The target is a bacterial MoaD/ThiS family protein.

Target sequence: MHIVVRLHGSFRVGRFREELRPYPEGTTAAQVVLDLDIPLNQPDIVIVNDERATLDRVLRDGDLLALFPLVAGG

Starting antibody Fv, with heavy (HC) and light (LC) chains each numbered sequentially: VH: EVKLEESGGGLVQPGGSMKLSCVASGFTYDDYSFNWVRQSPEKGLEWVAEIKHEDDKFVTYYAESVKGRFTISSDKSKRSVYLQMNNLRAEDTGIYFCSLTVYFYAYWGQGTLVTVSS VL: QAVVTQESALTTSPGETVTLTCRSSTGAIKSLKDANWVQEKPDHLFTGLIGGYGVRIPGVPARFSGSLIGDKAALTITGAQTDDEAIYFCALRLNNQWVFGGGTKLTVL

Here is the predicted structure of the unmutated complex.
Amino acid sequence: MHIVVRLHGSFRVGRFREELRPYPEGTTAAQVVLDLDIPLNQPDIVIVNDERATLDRVLRDGDLLALFPLVAGG
Amino acid sequence: EVKLEESGGGLVQPGGSMKLSCVASGFTYDDYSFNWVRQSPEKGLEWVAEIKHEDDKFVTYYAESVKGRFTISSDKSKRSVYLQMNNLRAEDTGIYFCSLTVYFYAYWGQGTLVTVSS
Amino acid sequence: QAVVTQESALTTSPGETVTLTCRSSTGAIKSLKDANWVQEKPDHLFTGLIGGYGVRIPGVPARFSGSLIGDKAALTITGAQTDDEAIYFCALRLNNQWVFGGGTKLTVL
């Protein structure tokens, strides 16, 4: 299956802004995060299509996964 | 800690002009928006204008009541937003708040009073 | 002209659960994407509570939650405290404009 992955803030550094990526059927948002070398405690807001989700969300073909880091001062 | 400080309010006559400023600190993001919102006893909270930043581009939106008279602008390097208010009317009187939205989080300043009176 | 409608006043007691609602004149609210809640305390002290998609603003107590109930946006305070006595505003994005409700005055007795 193919997932559109959209990254925000610091997640873009050394990666991409948006990319269509192949994953096995049954892949979760957490598994995509790990595939991108992002520690699981760094995504603060996870959006799948137009819906707030959690990292245990099982993704479907054609889903858009948007990942937002924790908002920090400084 | 996100911190917002408004300035530039005061007393002005009808037909006059005024420029409000807001400085935001404690954030470093490429996607964000500033909003000006005003409060008056007669109308409660009323949204005035928005400048929305995405990448190196921005889009502005205005309430119908201020279109053609007010201009929102920003200086990304200073993390500042401005509201240029021209041809002021008595109904523009109120406390003007700067609000910053980063992703889905909205932060508010303490407001600056604008009084338009003869 | 779009209108956002809220209860004008509600009364609750410490420890009770209270729900404030937010309705759009343009139709049913089907997503919390552009539904925000803000608290006003004296003197004109505004604090964001709930952002888009029901996201709780960092530092806001967990007793505050945003949800969709039927065709309305809702703010629920689970275990209200006397310090929650305030005016609560809903804001919706309608046709690329933000529209605020009239605010709900919450009394905690």
């Amino acid at each position: 299956m193919h997932i559109v992955v959209r990254l925000h803030g610091s997640f873009r550094v050394g990666r991409f802004r948006e990319e269509l990526r192949p994953y096995p059927e049954g892949t979760t948002a957490a598994q995509v995060v790990l595939d991108l070398d992002i520690p699981l405690n760094q995504p603060d807001i996870v959006i799948v299509n137009d819906e707030r989700a959690t990292l245990d969300r099982v993704l479907r073909d054609g889903d858009l996964l948007a990942l937002f880091p924790l908002v920090a001062g400084g | 800690e996100v911190k917002l400080e408004e300035s530039g309010g005061g007393l002005v006559q009808p037909g006059g002009s005024m420029k409000l400023s807001c400085v935001a600190s404690g954030f470093t993001y490429d996607d964000y928006s500033f909003n000006w919102v005003r409060q008056s006893p007669e109308k409660g909270l009323e949204w005035v204008a928005e400048i929305k930043h995405e990448d190196d581009k921005f889009v502005t939106y205005y309430a119908e009541s201020v279109k053609g008279r007010f201009t929102i602008s920003s200086d990304k390097s200073k993390r500042s937003v401005y509201l240029q208010m021209n041809n002021l009317r008595a109904e523009d009187t109120g406390i003007y708040f700067c609000s910053l939205t980063v992703y889905f989080y909205a932060y508010w300043g303490q407001g600056t009073l604008v009084t338009v009176s003869s | 002209q779009a209108v956002v409608t809220q209860e004008s006043a509600l009364t609750t007691s410490p420890g009770e659960t209270v729900t404030l609602t937010c309705r759009s004149s343009t139709g049913a609210i089907k997503s919390l994407k552009d539904a925000n809640w803000v608290q006003e305390k004296p003197d004109h002290l505004f604090t964001g509570l709930i952002g888009g998609y029901g996201v709780r603003i960092p530092g806001v107590p967990a007793r505050f939650s945003g949800s969709l109930i039927g065709d309305k946006a809702a703010l629920t305070i689970t275990g209200a405290q006397t310090d929650d006595e305030a005016i609560y505003f809903c804001a919706l994005r309608l046709n690329n404009q933000w529209v605020f409700g009239g605010g709900t005055k919450l009394t905690v007795l």

All structures and outcomes here come from computation, not from experiment.

## Step 1: LC Y53R

LC Tyr53, in CDR-L2, rests against the target's Ile47 and Asp50 and hydrogen-bonds to Asp50. The Y53R variant is predicted to bind far less favorably than the starting design, which remains the incumbent. No reliable pose emerges, so the cause is uncertain, but a flexible, charged side chain may be a poor substitute for a ring beside Ile47.

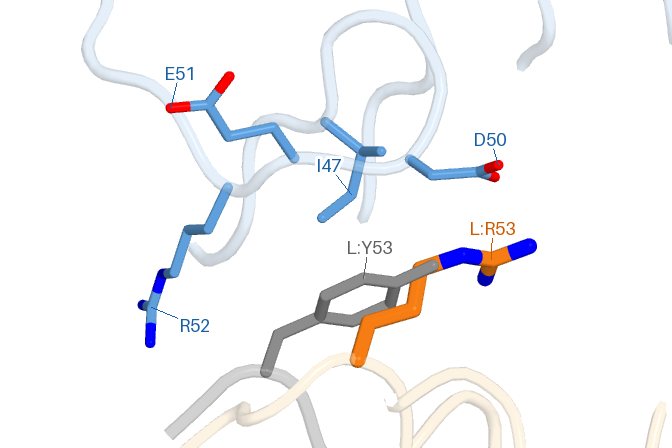
LC Y53R near target Ile47, Asp50 and Arg52, with the old side chain gray, the new one orange and target residues blue. Only one of the repeated predictions is pictured each time, with dashes for its possible hydrogen bonds; the description keeps to bonds found in a majority of the models.

## Step 2: LC V55I

LC Val55, also in CDR-L2, lies against target Ile45 and Arg52. With V55I, predicted affinity is maintained, and the incumbent stays. Isoleucine keeps both contacts, suggesting room for a slightly larger hydrophobic group. The backbone hydrogen bond from LC Gly54 to Arg52 disappears at no apparent net cost.

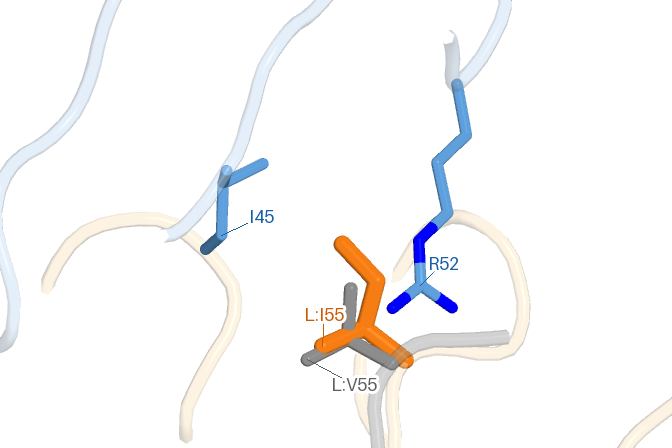
LC V55I beside target Ile45 and Arg52.

## Step 3: LC Y53D

Y53D puts a short acid in place of the LC ring that covers target Ile47 and Asp50. The change hurts computed binding and is dropped. The pose is again too uncertain to read, though aspartate would plausibly leave Ile47 uncovered and repel Asp50.

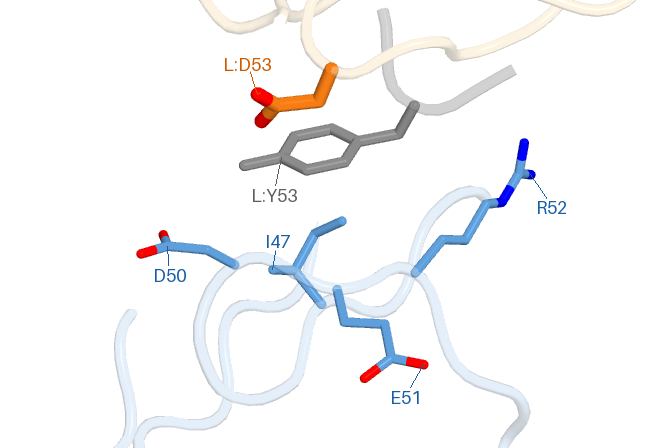
LC Y53D near target Ile47, Asp50 and Arg52.

## Step 4: LC Y53F

Y53F removes only the hydroxyl from LC Tyr53, the hydrogen-bond partner of target Asp50. Predicted affinity seems about the same as the incumbent's, so tyrosine stays. Phenylalanine contacts Ile47, Asp50 and Arg52 without that bond, which suggests that the ring is what matters.

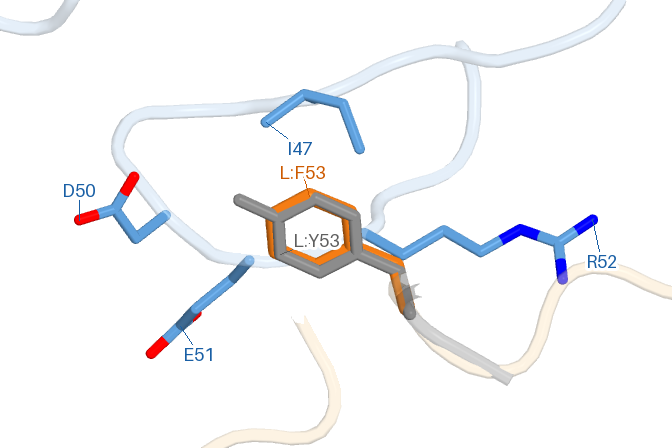
LC Y53F with target Ile47, Asp50 and Arg52.

## Step 5: HC F27Y

HC Phe27, in CDR-H1, only grazes target Ala72 and Gly74. In simulations, the F27Y variant is predicted to bind about as favorably as the incumbent and is not adopted. Tyrosine makes no lasting contact, and HC Phe104 loses touch with target Ile47. Position 27 appears peripheral.

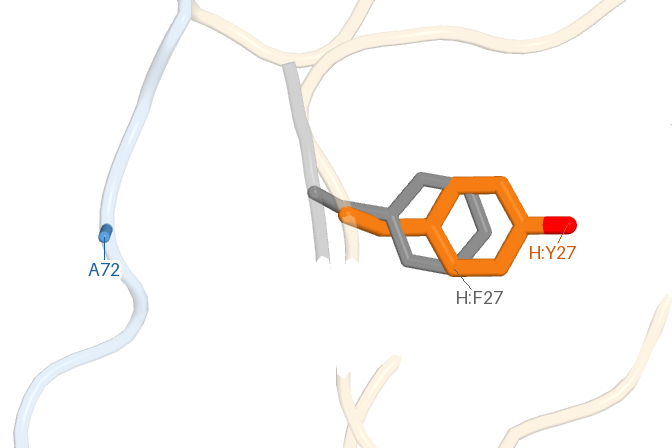
HC F27Y near target Ala72.

## Step 6: HC D30T

HC Asp30, in CDR-H1, forms a salt bridge with target Arg12. D30T leaves modelled affinity essentially unchanged, and aspartate stays. Threonine has no stable partner on the target. The bridge may be dispensable because HC Asp31 also pairs with Arg12.

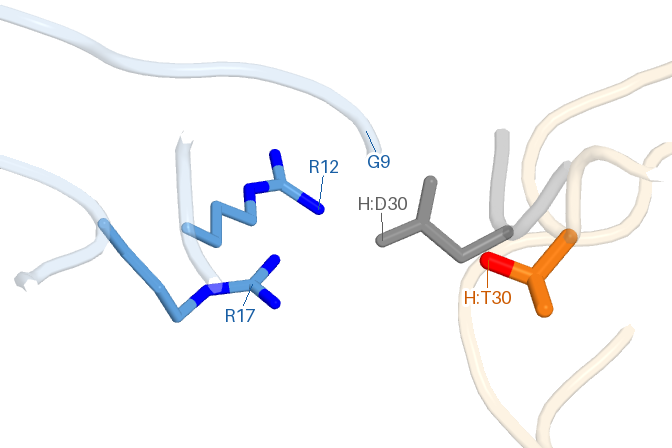
HC D30T near target Gly9, Arg12 and Arg17.

## Step 7: HC Y105R

HC Tyr105, in CDR-H3, hydrogen-bonds to target Asp44 and leans on Ile45 and Val71. Y105R helps predicted binding, and the variant becomes the incumbent. Arginine trades those contacts for a salt bridge with Asp44, while HC Phe104 loses its contact with Ile47. The acidic partner may suit arginine better than tyrosine, although the contacts do not establish that as the cause.

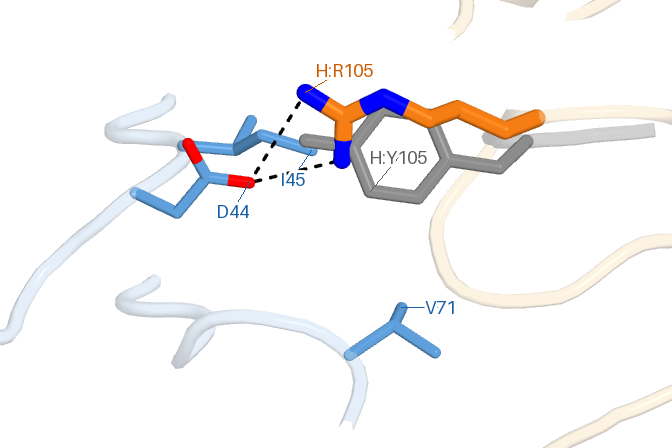
HC Y105R with target Asp44, Ile45 and Val71.

## Step 8: LC V55D

V55D places an acid where LC Val55 meets target Ile45 and Arg52. The variant's computed affinity is far lower than the incumbent's, and it is discarded. Aspartate contacts Arg52 and forms a salt bridge with it, but leaves Ile45. Hydrogen bonds from LC Ser31 to target Asp50 and from LC Gly54 to Arg52 also vanish. A new charge pair apparently cannot repay the lost hydrophobic contact and the disturbance nearby.

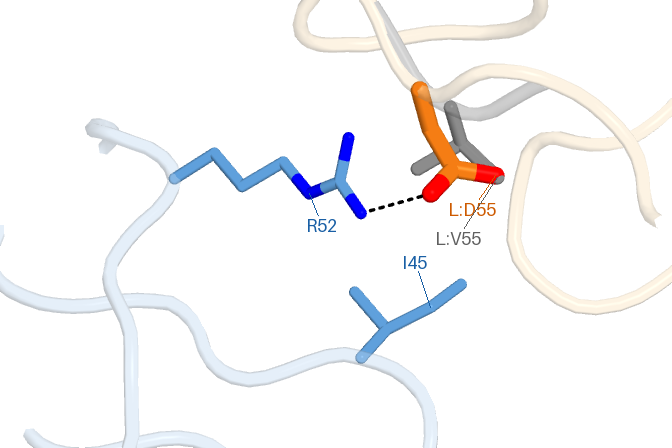
LC V55D beside target Ile45 and Arg52.

## Step 9: LC G54W

LC Gly54, in CDR-L2, hydrogen-bonds through its backbone to target Arg52. The G54W variant is predicted to bind less favorably than the incumbent, so glycine stays. Tryptophan merely brushes Arg52. Since V55I loses the same bond harmlessly, the likelier problem is added bulk or lost backbone freedom.

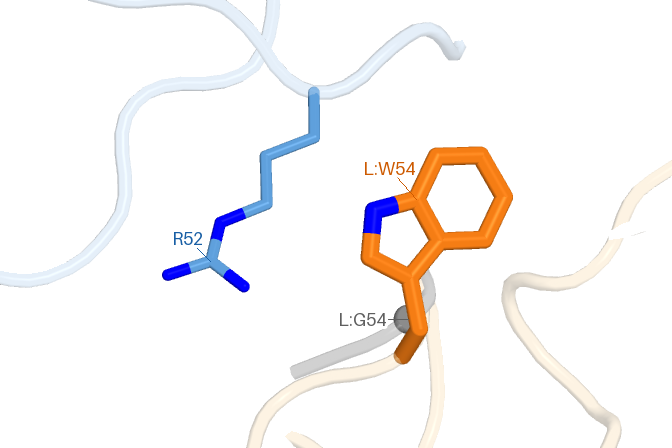
LC G54W next to target Arg52.

## Step 10: HC D31E

In the incumbent, HC Asp31 of CDR-H1 hydrogen-bonds to target His8 and forms a salt bridge with Arg12. With D31E, predicted affinity improves, and the change is carried forward. Glutamate has the same partners, so the contacts alone do not explain the gain. Its extra methylene may let it reach them with better geometry.

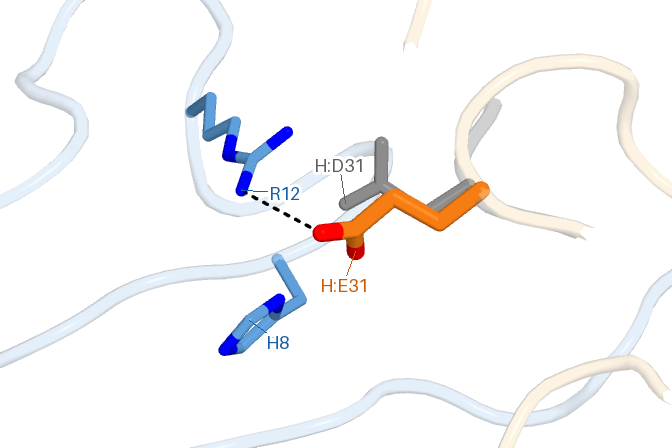
HC D31E with target His8 and Arg12.

## Step 11: HC E54N

HC Glu54, in CDR-H2, forms a salt bridge with target Arg17. E54N neither helps nor hurts computed binding, and the incumbent stands. Asparagine makes only glancing contact with Arg12 and Arg17. Neighboring HC Asp55, another partner of Arg17, may cover the loss.

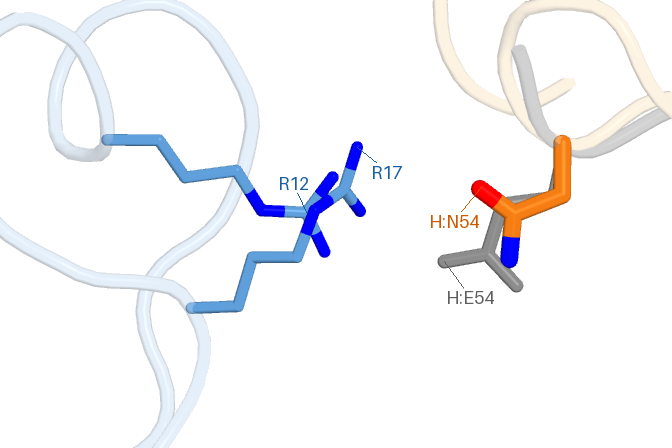
HC E54N near target Arg12 and Arg17.

## Step 12: HC Y29E

HC Tyr29, in CDR-H1, touches target Val71 and Ala72 in the starting design but has no persistent contact in the incumbent. The Y29E variant's predicted affinity is higher, making it the new incumbent. Glutamate lies against Val71 and Ala72 and hydrogen-bonds to the Ala72 backbone, while HC Thr28 gains a backbone-to-backbone bond with Ala72. The slimmer side chain probably lets the loop settle along the target's C-terminal tail.

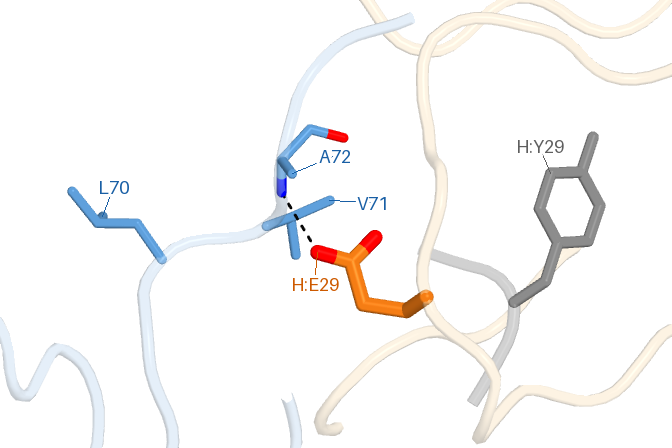
HC Y29E with target Leu70, Val71 and Ala72.

## Step 13: HC T28S

HC Thr28 holds target Ala72 through that new main-chain hydrogen bond. From simulations, the T28S variant is expected to bind about as favorably as the incumbent, which is retained. Serine keeps the bond, as befits an interaction that does not use the side chain.

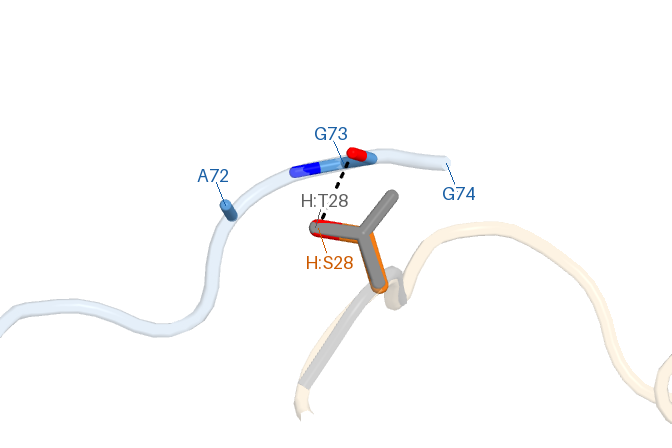
HC T28S near target Ala72, Gly73 and Gly74.

## Step 14: HC Y103D

HC Tyr103, in CDR-H3, nestles against target His8, Phe68 and Pro69 and hydrogen-bonds to the Gly9 backbone. With Y103D, modelled affinity worsens, and the change is dropped. Aspartate reaches only Phe68. HC Thr28 and Glu29 lose their bonds to target Ala72, and HC Val102 leaves Val71, suggesting that the ring also steadies the surrounding interface.

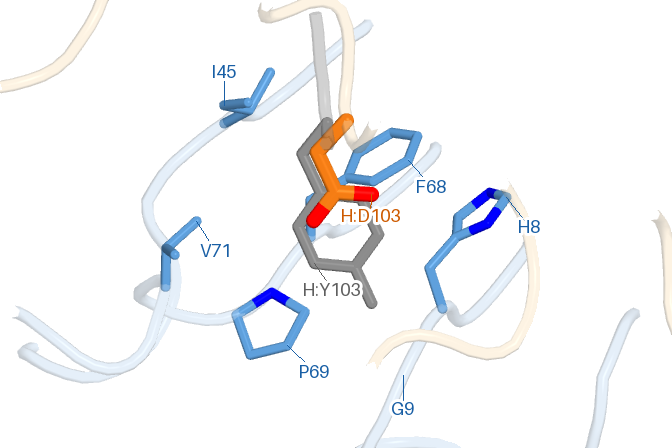
HC Y103D among target His8, Gly9, Phe68 and Pro69.

## Step 15: HC E54T

E54T swaps HC Glu54, the salt-bridge partner of target Arg17, for a small neutral residue. It has no clear effect on predicted binding, so glutamate stays. Threonine makes no sustained contact. As with asparagine, losing this bridge seems to cost little.

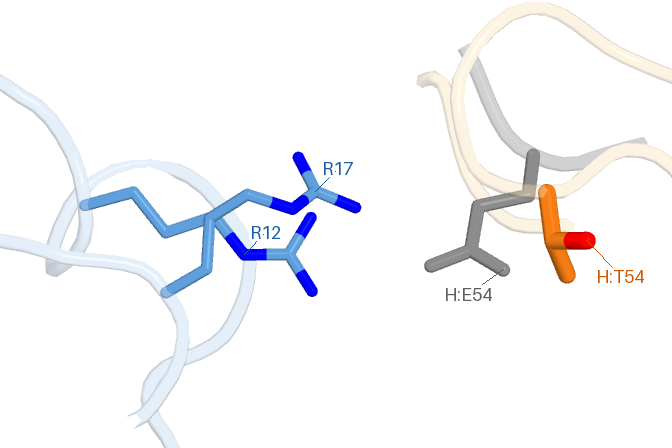
HC E54T near target Arg12 and Arg17.

## Step 16: HC R105H

HC Arg105 pairs with target Asp44 but also sits close to the like-charged Arg52. The R105H variant's computed affinity seems to match the incumbent's, and arginine stays. Histidine gives up the bridge and contacts Val71, as HC Tyr103 now does too, while LC Gly54 loses its bond to Arg52. New packing and relief from repulsion may offset the losses, so the bridge appears optional.

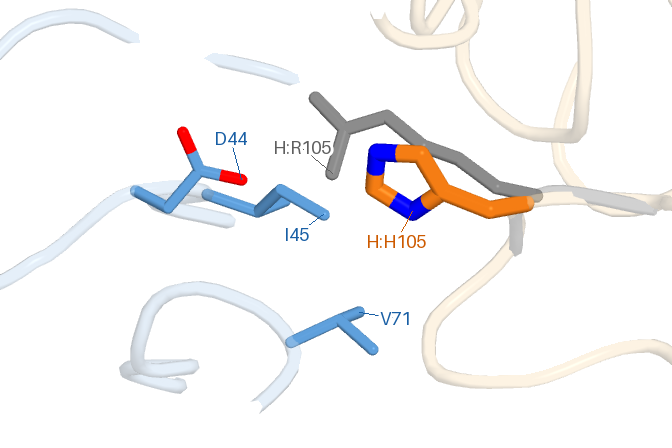
HC R105H with target Asp44, Ile45 and Val71.

## Step 17: HC E31S

HC Glu31 engages target His8 by a hydrogen bond and Arg12 by a salt bridge. In simulations, the E31S variant is predicted to bind less favorably than the incumbent and is set aside. Serine holds neither partner, probably because it lacks both the reach and the charge.

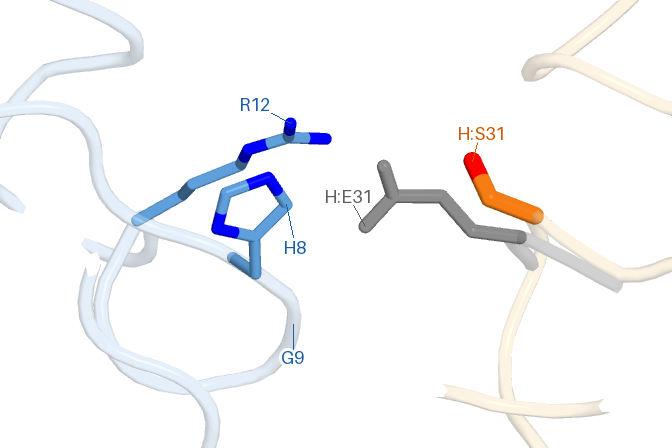
HC E31S near target His8, Gly9 and Arg12.

## Step 18: HC Y103L

Y103L puts an aliphatic side chain where HC Tyr103 meets target His8, Gly9, Phe68 and Pro69. Predicted affinity worsens sharply, and tyrosine stays. Leucine contacts Phe68 and Val71 but misses the other three. HC Thr28 and Glu29 again lose their bonds to Ala72, and Glu29 also leaves Val71. Hydrophobicity alone seems unable to replace the ring and hydroxyl, though the contacts do not show why leucine costs more than aspartate.

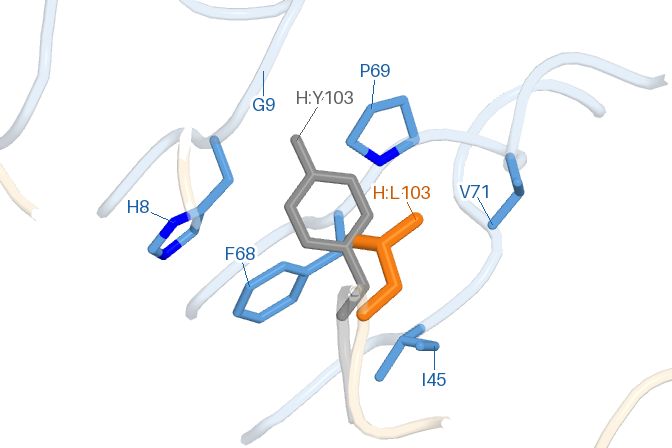
HC Y103L among target His8, Phe68, Pro69 and Val71.

## Final design

The best design carries HC Y29E/D31E/Y105R and the original LC. It is predicted to bind far better than the start, with a confidently modelled interface.

Final sequence: VH: EVKLEESGGGLVQPGGSMKLSCVASGFTEDEYSFNWVRQSPEKGLEWVAEIKHEDDKFVTYYAESVKGRFTISSDKSKRSVYLQMNNLRAEDTGIYFCSLTVYFRAYWGQGTLVTVSS VL: QAVVTQESALTTSPGETVTLTCRSSTGAIKSLKDANWVQEKPDHLFTGLIGGYGVRIPGVPARFSGSLIGDKAALTITGAQTDDEAIYFCALRLNNQWVFGGGTKLTVL

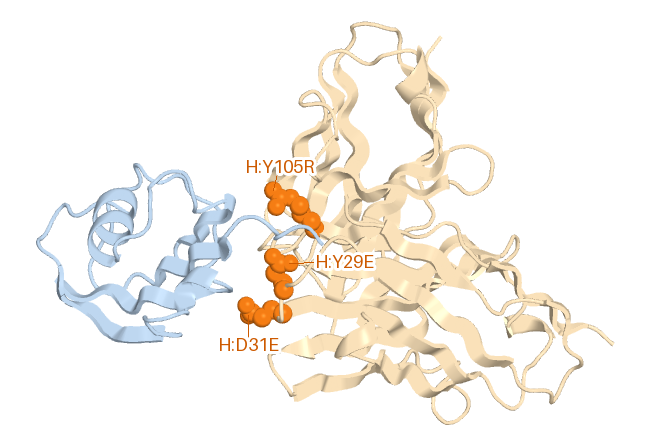
The final complex, with the target pale blue, the binder pale orange and side chains that differ from the start as orange spheres.

## What the target wants

The predictions favor rings at two sites: tyrosine at HC 103, against target His8, Gly9, Phe68 and Pro69, and tyrosine or phenylalanine at LC 53, over Ile47 and Asp50. Target Ile45 and Arg52 suit valine or isoleucine at LC 55, with glycine kept at LC 54. HC Val102 and Phe104 add hydrophobic contact with target Val71, Ile45 and Phe68, but neither is varied here.

Among polar positions, the models prefer glutamate at HC 31 for target His8 and Arg12, and glutamate at HC 29 for the tail at Val71 and Ala72. At HC 105, near target Asp44, arginine outperforms tyrosine and histidine does about as well as arginine. The acids at HC 30 and 54 can each be replaced with little predicted effect, and HC 27 and 28 tolerate conservative changes.

The predictions argue against charge at LC 53, an acid at LC 55, bulk at LC 54, a short neutral residue at HC 31 and loss of the ring at HC 103. A salt bridge is not automatically a gain, especially when it displaces hydrophobic contact.